# Sequence changes in a nanobody against a DUF3024 domain-containing protein

The target is a bacterial DUF3024 domain-containing protein; the sequence shown may be one domain of it.

Target sequence: MPPDVRDQVKLVCKVVGNRVTLSECRPYYNDPSSWSEMPIAQFEYSASAKVWSLYAYDRNDKRKSYSKGPLEQLIQEVDKDATGIFWG

Starting nanobody sequence: QVQLQESGGGLVQPGGSLRLSCAASGSLSGHLIVGWYRQVPGKERELVATILGRGRTSFADSARGRFTISRGNAKNTVYLQMNNLKPEDTAVYYCWSIKLSDGIEQTWGQGTQVTVSS

A model of the two together, with the target as the first chain:
């Protein structure tokens, strides 16, 4: 298998309901025709509260509440990654 | 619903450069991620590059080191700068985005042809 295929890291977004999950995807080490998906951040909209929530993931891929607020602020928090939890 | 329109495609010799533009019909400020896919006839679309918010970028391995993605100073434009083009870069290039607002909207452009041929 070409090493370049196994070294690919792609950012993808999956939409389910009011949730968007940003993930890193890469080919599996021992089966490059399959792709792993590691969640990085999730944005969730509460229509009743009219607010966005931002979640991060711990090293066991468990979702953790991170921040709430205006959408542009939350996007910047993931982009800046001041704590290192998203890209770290 | 925002609309995306690509431009800047064309014919170029190997080693050449092209700059693709993606113009949105409205502001991209509510867009979580904007990116470029490409499609060779008979194959599935493949991701080429993405930009998150205003800074963090990601590239397919085939594009890394040769392509750059950026948002324009105008809030409705994203660029794909393609350098050192190769025949295998020949494809239709599509702009793509995810918009967040009172819901979630995925949008595709119409595509622009890039042909790299000696």
């Amino acid at each position: 298998m070409p090493p370049d295929v196994r070294d690919q890291v792609k950012l993808v977004c999956k939409v389910v309901g009011n949730r968007v999950t940003l993930s890193e995807c890469r080919p599996y080490y021992n089966d490059p025709s399959s792709w792993s998906e590691m969640p990085i951040a999730q944005f969730e909209y509460s229509a009743s509260a009219k607010v966005w929530s931002l979640y991060a993931y711990d090293r066991n891929d468990k979702r953790k509440s991170y921040s709430k607020g205006p959408l542009e602020q939350l996007i910047q928090e993931v982009d800046k990654d001041a704590t290192g939890i998203f890209w770290g | 619903q925002v609309q995306l329109q690509e431009s800047g495609g064309g014919l170029v010799q190997p080693g050449g450069s092209l700059r693709l533009s993606c113009a949105a019909s409205g502001s991209l400020s509510g867009h979580l991620i904007v990116g470029w896919y490409r499609q060779v006839p008979g194959k599935e679309r493949e991701l080429v590059a993405t930009i998150l918010g205003r800074g963090r970028t990601s590239f397919a391995d085939s594009a890394r080191g040769r392509f750059t993605i950026s948002r324009g100073n105008a809030k409705n434009t994203v660029y794909l700068q393609m350098n050192n083009l190769k025949p295998e870069d020949t494809a239709v290039y599509y702009c793509w985005s995810i918009k967040l607002s009172d819901g979630i909207e995925q949008t595709w452009g119409q595509g622009t042809q890039v042909t790299v041929s000696s």

Every structure, contact and outcome described here is a computed prediction, not a laboratory measurement.

## 1. G53V/I104L

The starting design serves as the first baseline. Two of its residues change together. Gly53, in CDR2, only grazes the target's Ile75. Ile104, in CDR3, packs against target residues Val15, Asn18, Arg19 and Val20. Predicted affinity is lower for the variant, so the baseline stands. The variant's placement is not predicted reliably enough to read new contacts. Leucine carries its branch at a different point from isoleucine, which may suit this packed spot less well, but the pair cannot be separated here.

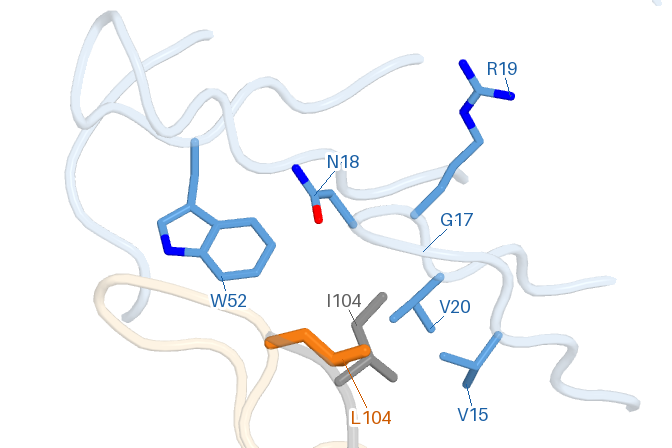
Close-up of I104L, with the old side chain in gray, the new one in orange and target residues including Val15, Arg19 and Val20 in blue. In every panel, a dashed line is a polar contact in that particular model; some don't hold up in repeat predictions, and the text doesn't count them.

## 2. L100M

Leu100 sits in CDR3 and packs against four target residues: Val20, Phe43, Trp52 and Leu71. The change swaps it for methionine, also hydrophobic but more flexible. Predicted affinity is about the same, and the baseline is kept. Met100 touches the same four residues. Elsewhere, the binder's Leu32 gains packing on the target's Ile75, while Gly55 loses its backbone hydrogen bond to Asp79. The likely reason for the even result is that one greasy side chain replaces another.

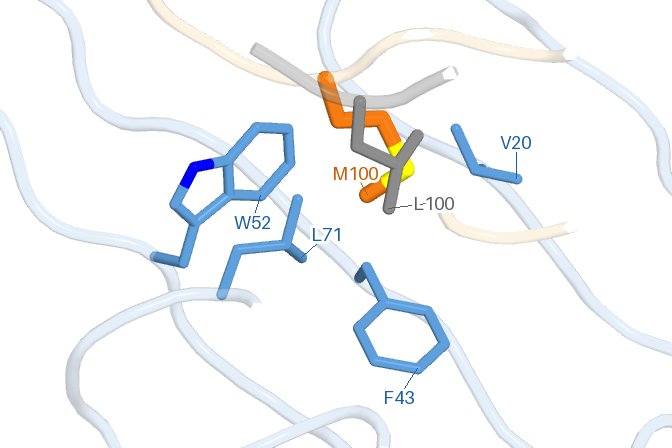
Close-up of L100M beside the target's Val20, Phe43, Trp52 and Leu71.

## 3. R56G/I104L

Arg56, in CDR2, packs on the target's Trp87, and its backbone hydrogen-bonds to Asp79. Ile104 makes the CDR3 contacts described in the first trial. Here Arg56 becomes glycine and Ile104 becomes leucine. The variant has lower predicted affinity and is not carried forward. Its pose is too uncertain to list contacts. Glycine has no side chain to cover Trp87, which may contribute, though the two changes again arrive together.

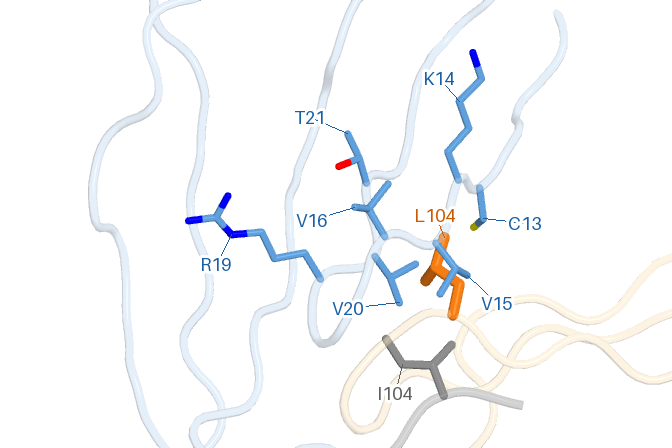
Close-up of I104L, the variant laid onto the earlier design's pose, near the target's Val15, Arg19 and Val20.

## 4. R54Q/R56H

Both changes fall in CDR2. Arg54 makes slight contact with the target's Asp79; Arg56 packs on Trp87 and hydrogen-bonds to Asp79 through its backbone. They become glutamine and histidine. There is no clear change in predicted affinity, and the baseline remains in place. His56 keeps both of the old contacts, Gln54 gains a backbone hydrogen bond to Asp79, and the binder's Leu52 now packs on that same aspartate. Histidine's flat ring may be an adequate stand-in for arginine against Trp87.

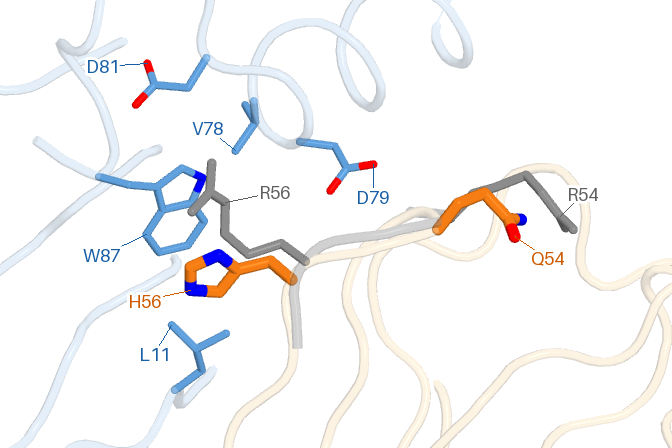
Close-up of R56H and R54Q near the target's Asp79 and Trp87.

## 5. G55A

Gly55, in CDR2, offers the target's Asp79 a hydrogen bond from its backbone. The single change to alanine adds one methyl group. Predicted affinity comes out level with the baseline, which is retained. Ala55 merely brushes Asp79, and the backbone bond is gone. Since losing it costs nothing visible, this hydrogen bond probably contributes little to the prediction.

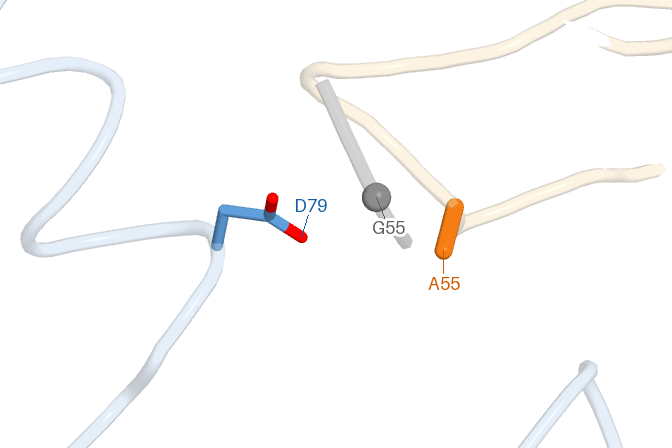
Close-up of G55A at the target's Asp79.

## 6. G55P/R56W

The same CDR2 stretch changes at two neighboring positions. Gly55 and Arg56 both hydrogen-bond to the target's Asp79 through their backbones, and Arg56 also packs on Trp87. Proline and tryptophan take their places. Predicted affinity is lower, and the baseline stays. No dependable placement emerges for the variant. Proline is rigid and may restrict the loop, while tryptophan is bulky and uncharged; which of the two matters is not resolved.

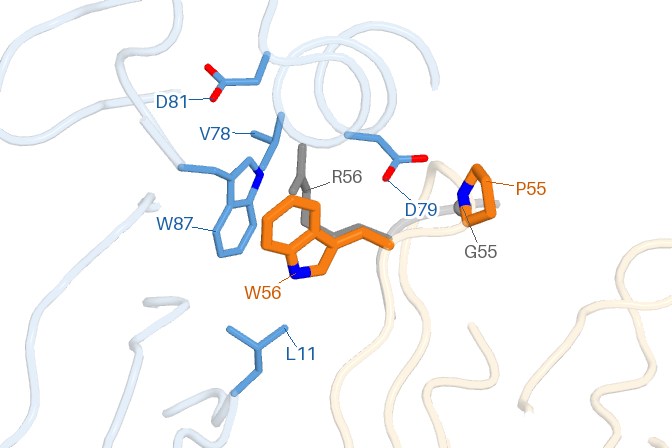
Close-up of R56W and G55P, the variant laid onto the earlier design's pose, near the target's Asp79 and Trp87.

## 7. G53S

Position 53 in CDR2 changes again, this time alone. Gly53 has only slight contact with the target's Ile75, and serine replaces it. Predicted affinity is much higher, and this variant becomes the new baseline. Ser53 itself still only skims Ile75. The differences lie around it: Leu52 also packs on the target's Leu11, Arg54 packs on Asp79, and the Ser58 side chain hydrogen-bonds to Leu11's backbone. The backbone bonds from Gly55 and Arg56 to Asp79 disappear. Serine may favor a better-placed loop, since its own contacts do not explain the gain.

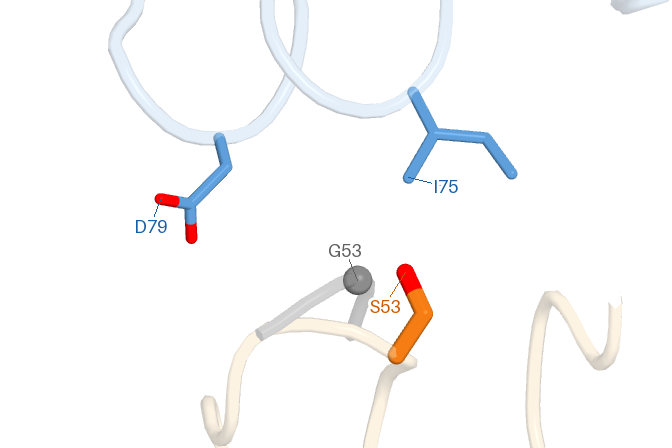
Close-up of G53S near the target's Ile75 and Asp79.

## 8. G103D

Gly103, in CDR3, lightly touches the target's Tyr45 and Trp52. The change gives it the charged side chain of aspartate. The variant's predicted affinity is much lower, so the G53S design remains the baseline. The new residue's position is not predicted with confidence. One plausible reason is that there is little room for a side chain beside these two large aromatic residues.

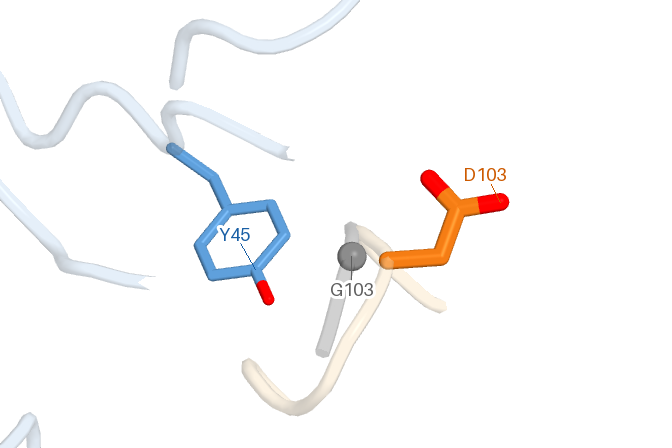
Close-up of G103D beside the target's Tyr45.

## 9. D102R

Next to that glycine, Asp102 also makes only slight contact with the target's Tyr45. The change to arginine reverses its charge and lengthens the side chain. Predicted affinity is lower, and the baseline is unchanged. Arg102 touches Tyr45 as lightly as before, while Arg64, in the framework, gains packing on the target's Gln8. The contacts do not account for the drop; losing the negative charge is one possibility.

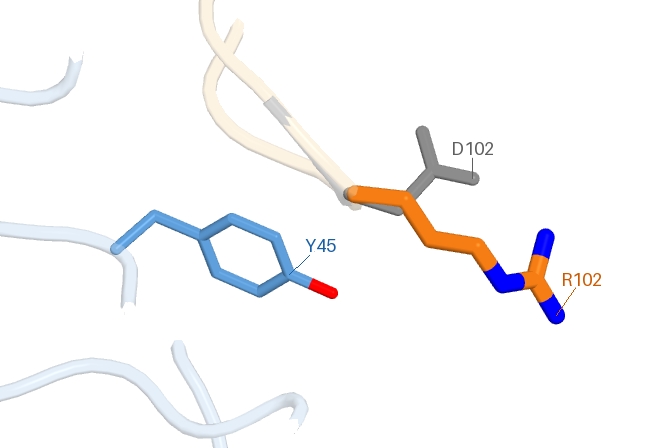
Close-up of D102R beside the target's Tyr45.

## 10. L32V/G103A

This variant joins a CDR1 change to a CDR3 change. Leu32 packs on the target's Val20 and Phe43, and Gly103 lightly touches Tyr45 and Trp52. They become valine and alanine. Predicted affinity is much lower, so the baseline is kept. The variant's contacts cannot be read with confidence. Valine is shorter than leucine and may fill the hydrophobic site less fully, but the alanine could equally be responsible.

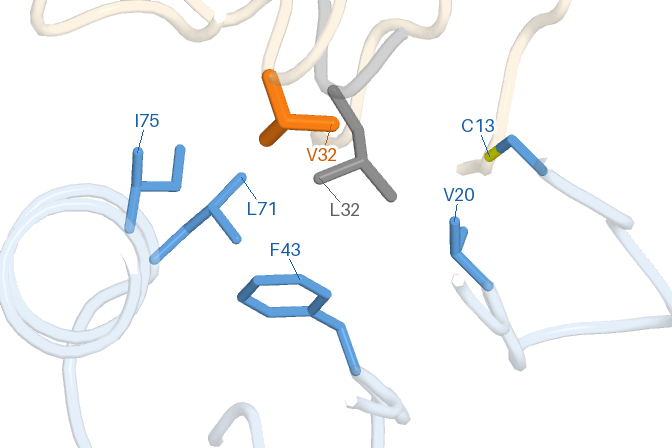
Close-up of L32V among the target's Cys13, Val20, Phe43, Leu71 and Ile75.

## 11. D102A

Asp102 changes once more, now to alanine, which removes the charge without adding bulk. In the baseline this residue just grazes the target's Tyr45. The prediction is for lower affinity, and the variant is set aside. Ala102 has the same slight contact, and Leu32 gains packing on the target's Cys13. As with arginine, the listed contacts offer no explanation, but both replacements remove a negative charge that may be useful.

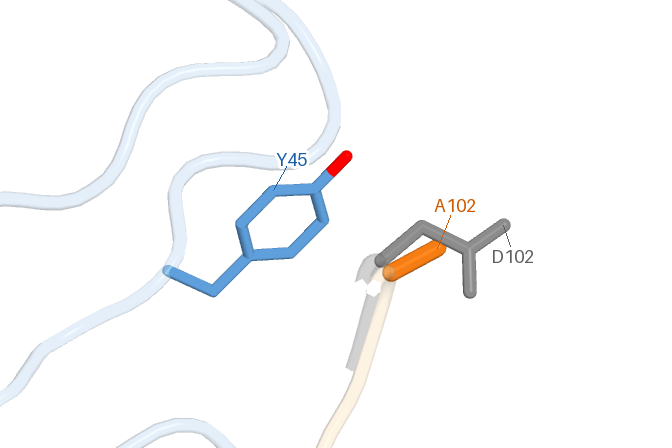
Close-up of D102A beside the target's Tyr45.

## 12. G30N/G103A

Gly30, in CDR1, has no steady contact with the target, while Gly103 brushes Tyr45 and Trp52. Asparagine and alanine replace them. Predicted affinity is much lower, leaving the baseline as it was. Asn30 now grazes the target's Leu71 and Glu72, and Ala103 keeps only its touch on Trp52. Arg54 gains packing on Gln76, and Arg64 on Gln8. These gains evidently do not compensate. Even alanine's small side chain may be unwelcome at 103, though Asn30 is not ruled out as the cause.

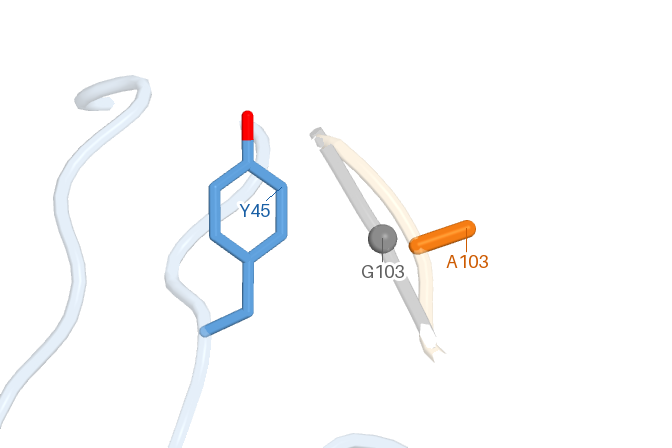
Close-up of G103A beside the target's Tyr45.

## 13. L32F/T57D

Leu32, in CDR1, packs on the target's Val20 and Phe43; Thr57, in CDR2, barely meets Leu11. The changes are to phenylalanine and aspartate. Predicted affinity is higher, and this variant is the new baseline. Phe32 packs on Cys13, Leu22, Phe43 and Ile75, whereas Asp57 has no steady contact. Arg64 also packs on Gln8. The larger aromatic ring probably helps by covering more hydrophobic surface, but T57D was not tested apart from it.

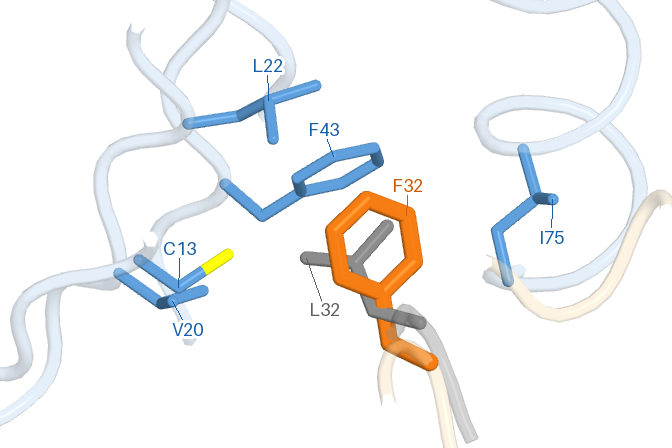
Close-up of L32F among the target's Cys13, Val20, Leu22, Phe43 and Ile75.

## 14. S58Y

Ser58, in CDR2, packs on the target's Lys10 and Leu11, and its side chain hydrogen-bonds to Leu11's backbone. Tyrosine takes its place. Predicted affinity is much lower, and the L32F/T57D design stays as the baseline. Tyr58 packs on Val9 and Leu11 without that hydrogen bond. Thr50 also loses its bond to Leu11's backbone, Phe32 its packing on Cys13, and Leu52 its packing on Leu22. Ser53 gains a hydrogen bond to Asp79. Tyrosine's size is the likely problem, disturbing a closely fitted area.

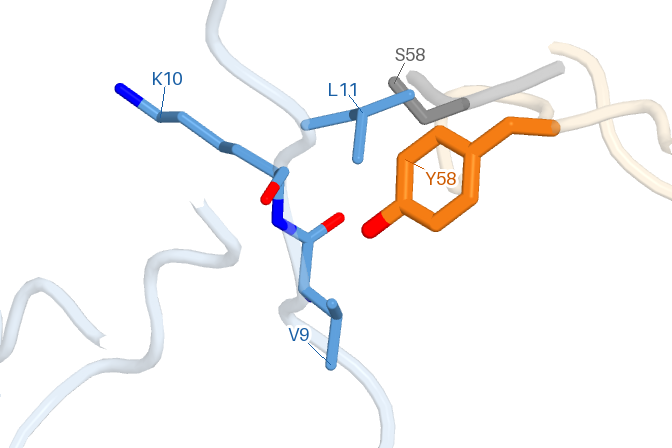
Close-up of S58Y beside the target's Val9, Lys10 and Leu11.

## 15. G103L

Gly103 still has only light contact with the target's Tyr45 and Trp52. Here it becomes leucine, a sizable hydrophobic residue. The outcome is a much lower predicted affinity, and the baseline holds. The variant yields no trustworthy pose. Aspartate did poorly here too, so added size, rather than charge alone, is the simpler explanation.

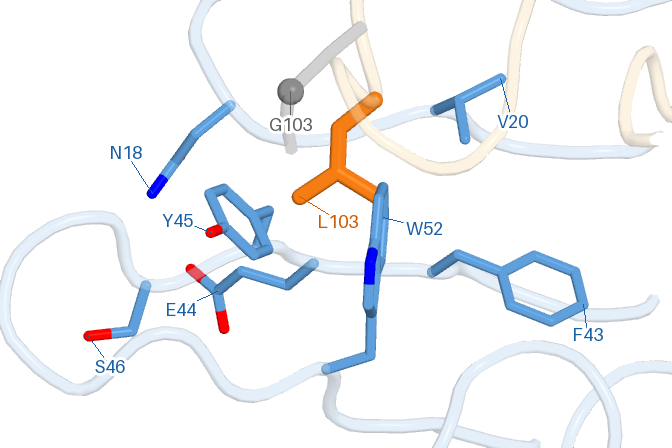
Close-up of G103L, the variant laid onto the earlier design's pose, near the target's Phe43, Tyr45 and Trp52.

## 16. L100I/D102E

Two CDR3 residues change. Leu100 packs on the target's Val20, Phe43, Trp52 and Leu71, and Asp102 slightly touches Tyr45. Isoleucine and glutamate replace them. Predicted affinity falls far below that of the baseline, which is kept. The contacts are too uncertain to interpret. Both changes preserve the general chemistry, so shape or length may matter, but the two effects cannot be told apart.

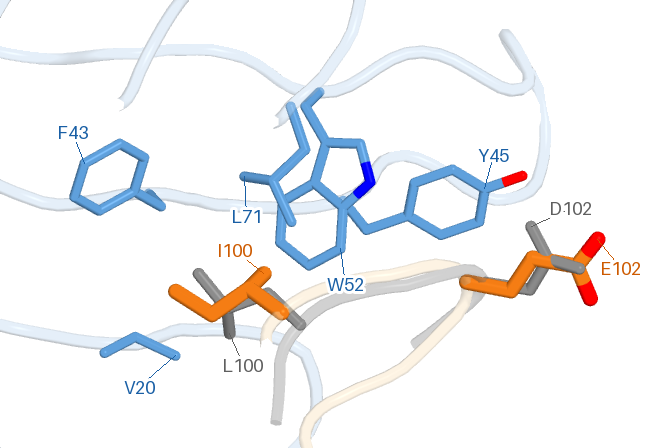
Close-up of L100I and D102E near the target's Val20, Phe43, Tyr45, Trp52 and Leu71.

## 17. R56N/I104L

In the current baseline, Arg56 packs on the target's Leu11 and Trp87, and Ile104 packs on Val15, Asn18, Arg19, Val20 and Trp52. The changes are to asparagine and leucine. The variant's predicted affinity is much lower, so it is not adopted, and its placement is unclear. Asparagine is shorter than arginine and may cover less of Leu11 and Trp87; the leucine may also be at fault.

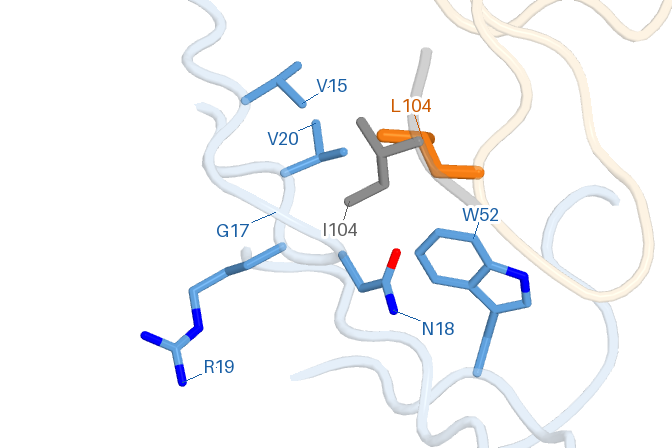
Close-up of I104L near the target's Val15, Asn18, Arg19, Val20 and Trp52.

## 18. S53Y/R56G

Both changes are in CDR2: Ser53, which skims the target's Ile75, becomes tyrosine, and Arg56, which packs on Leu11 and Trp87, becomes glycine. Predicted affinity is much lower, and the baseline remains. The whole binder shifts, and neither new residue keeps a steady contact. Leu47 gains packing on Val12 and Gln106 on Val15, but Phe32 loses Leu22, and Ser58 loses both Lys10 and its bond to Leu11's backbone. Tyrosine's bulk and the missing arginine side chain are both plausible causes.

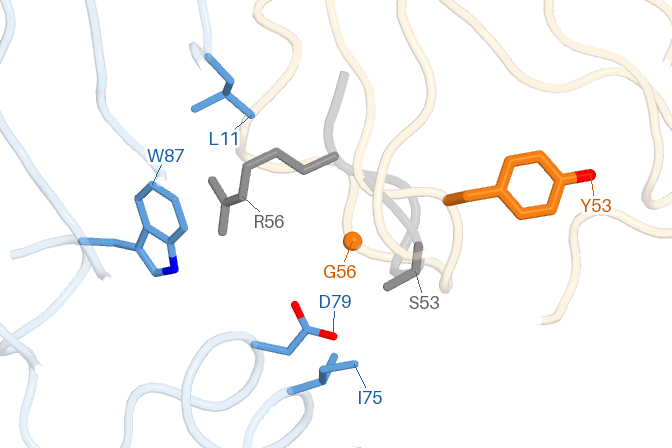
Close-up of R56G and S53Y near the target's Leu11, Ile75, Asp79 and Trp87.

## 19. S53V

Ser53 changes alone, to valine. In the baseline it has only marginal contact with the target's Ile75. Predicted affinity is higher, and the variant becomes the baseline. Val53 now packs on Ile75, the only contact difference noted. A modest hydrophobic side chain facing another hydrophobic one is a natural explanation.

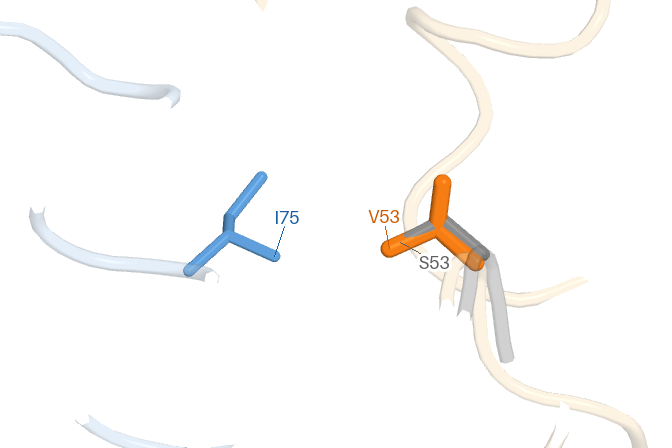
Close-up of S53V at the target's Ile75.

## The best design

The S53V variant is the overall best, with much higher predicted affinity than the starting design. It carries L32F, G53V and T57D relative to the start.

Final nanobody sequence: QVQLQESGGGLVQPGGSLRLSCAASGSLSGHFIVGWYRQVPGKERELVATILVRGRDSFADSARGRFTISRGNAKNTVYLQMNNLKPEDTAVYYCWSIKLSDGIEQTWGQGTQVTVSS

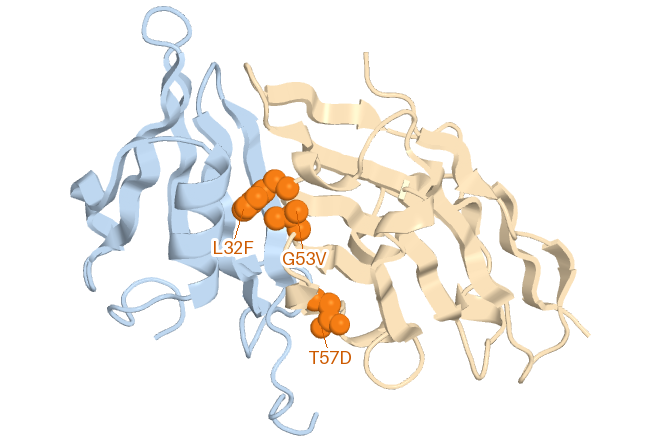
The whole final complex, with the target in pale blue, the binder in pale orange and the side chains that differ from the start as orange spheres.

## What this target wants from a binder

The predictions favor a hydrophobic core. Binder residues Phe32, Ile98, Leu100 and Ile104 cover target residues such as Cys13, Val15, Val20, Phe43 and Trp52. At 32, a large aromatic side chain looks favorable, though it was tested only alongside T57D. At 100, leucine and methionine are predicted to perform equally; isoleucine is doubtful, having been tried only with D102E. Ile104 is best kept: leucine accompanied a lower prediction each time, but always with a second change.

In CDR2, position 53 favors a small or medium side chain. Serine improves on glycine, and valine improves on serine by packing on Ile75. The one poor result with valine there also included I104L. Tyrosine is a poor prospect, although R56G came with it. Ser58 should stay small and polar, able to bond to Leu11's backbone. Arg56 packs on Leu11 and Trp87; histidine appears tolerable, while glycine, asparagine and tryptophan appeared only in losing pairs. Arg54 forms a predicted salt bridge with Asp79 in the final design, yet glutamine, paired with R56H, cost nothing in the starting design. The backbone hydrogen bond from Gly55 seems dispensable.

The clearest warning concerns CDR3. Gly103 should remain glycine: aspartate and leucine each lower the prediction sharply on their own, and alanine does no better in two pairs. Asp102 is also best left alone, since arginine and alanine both do worse, for reasons its slight contact with Tyr45 does not reveal.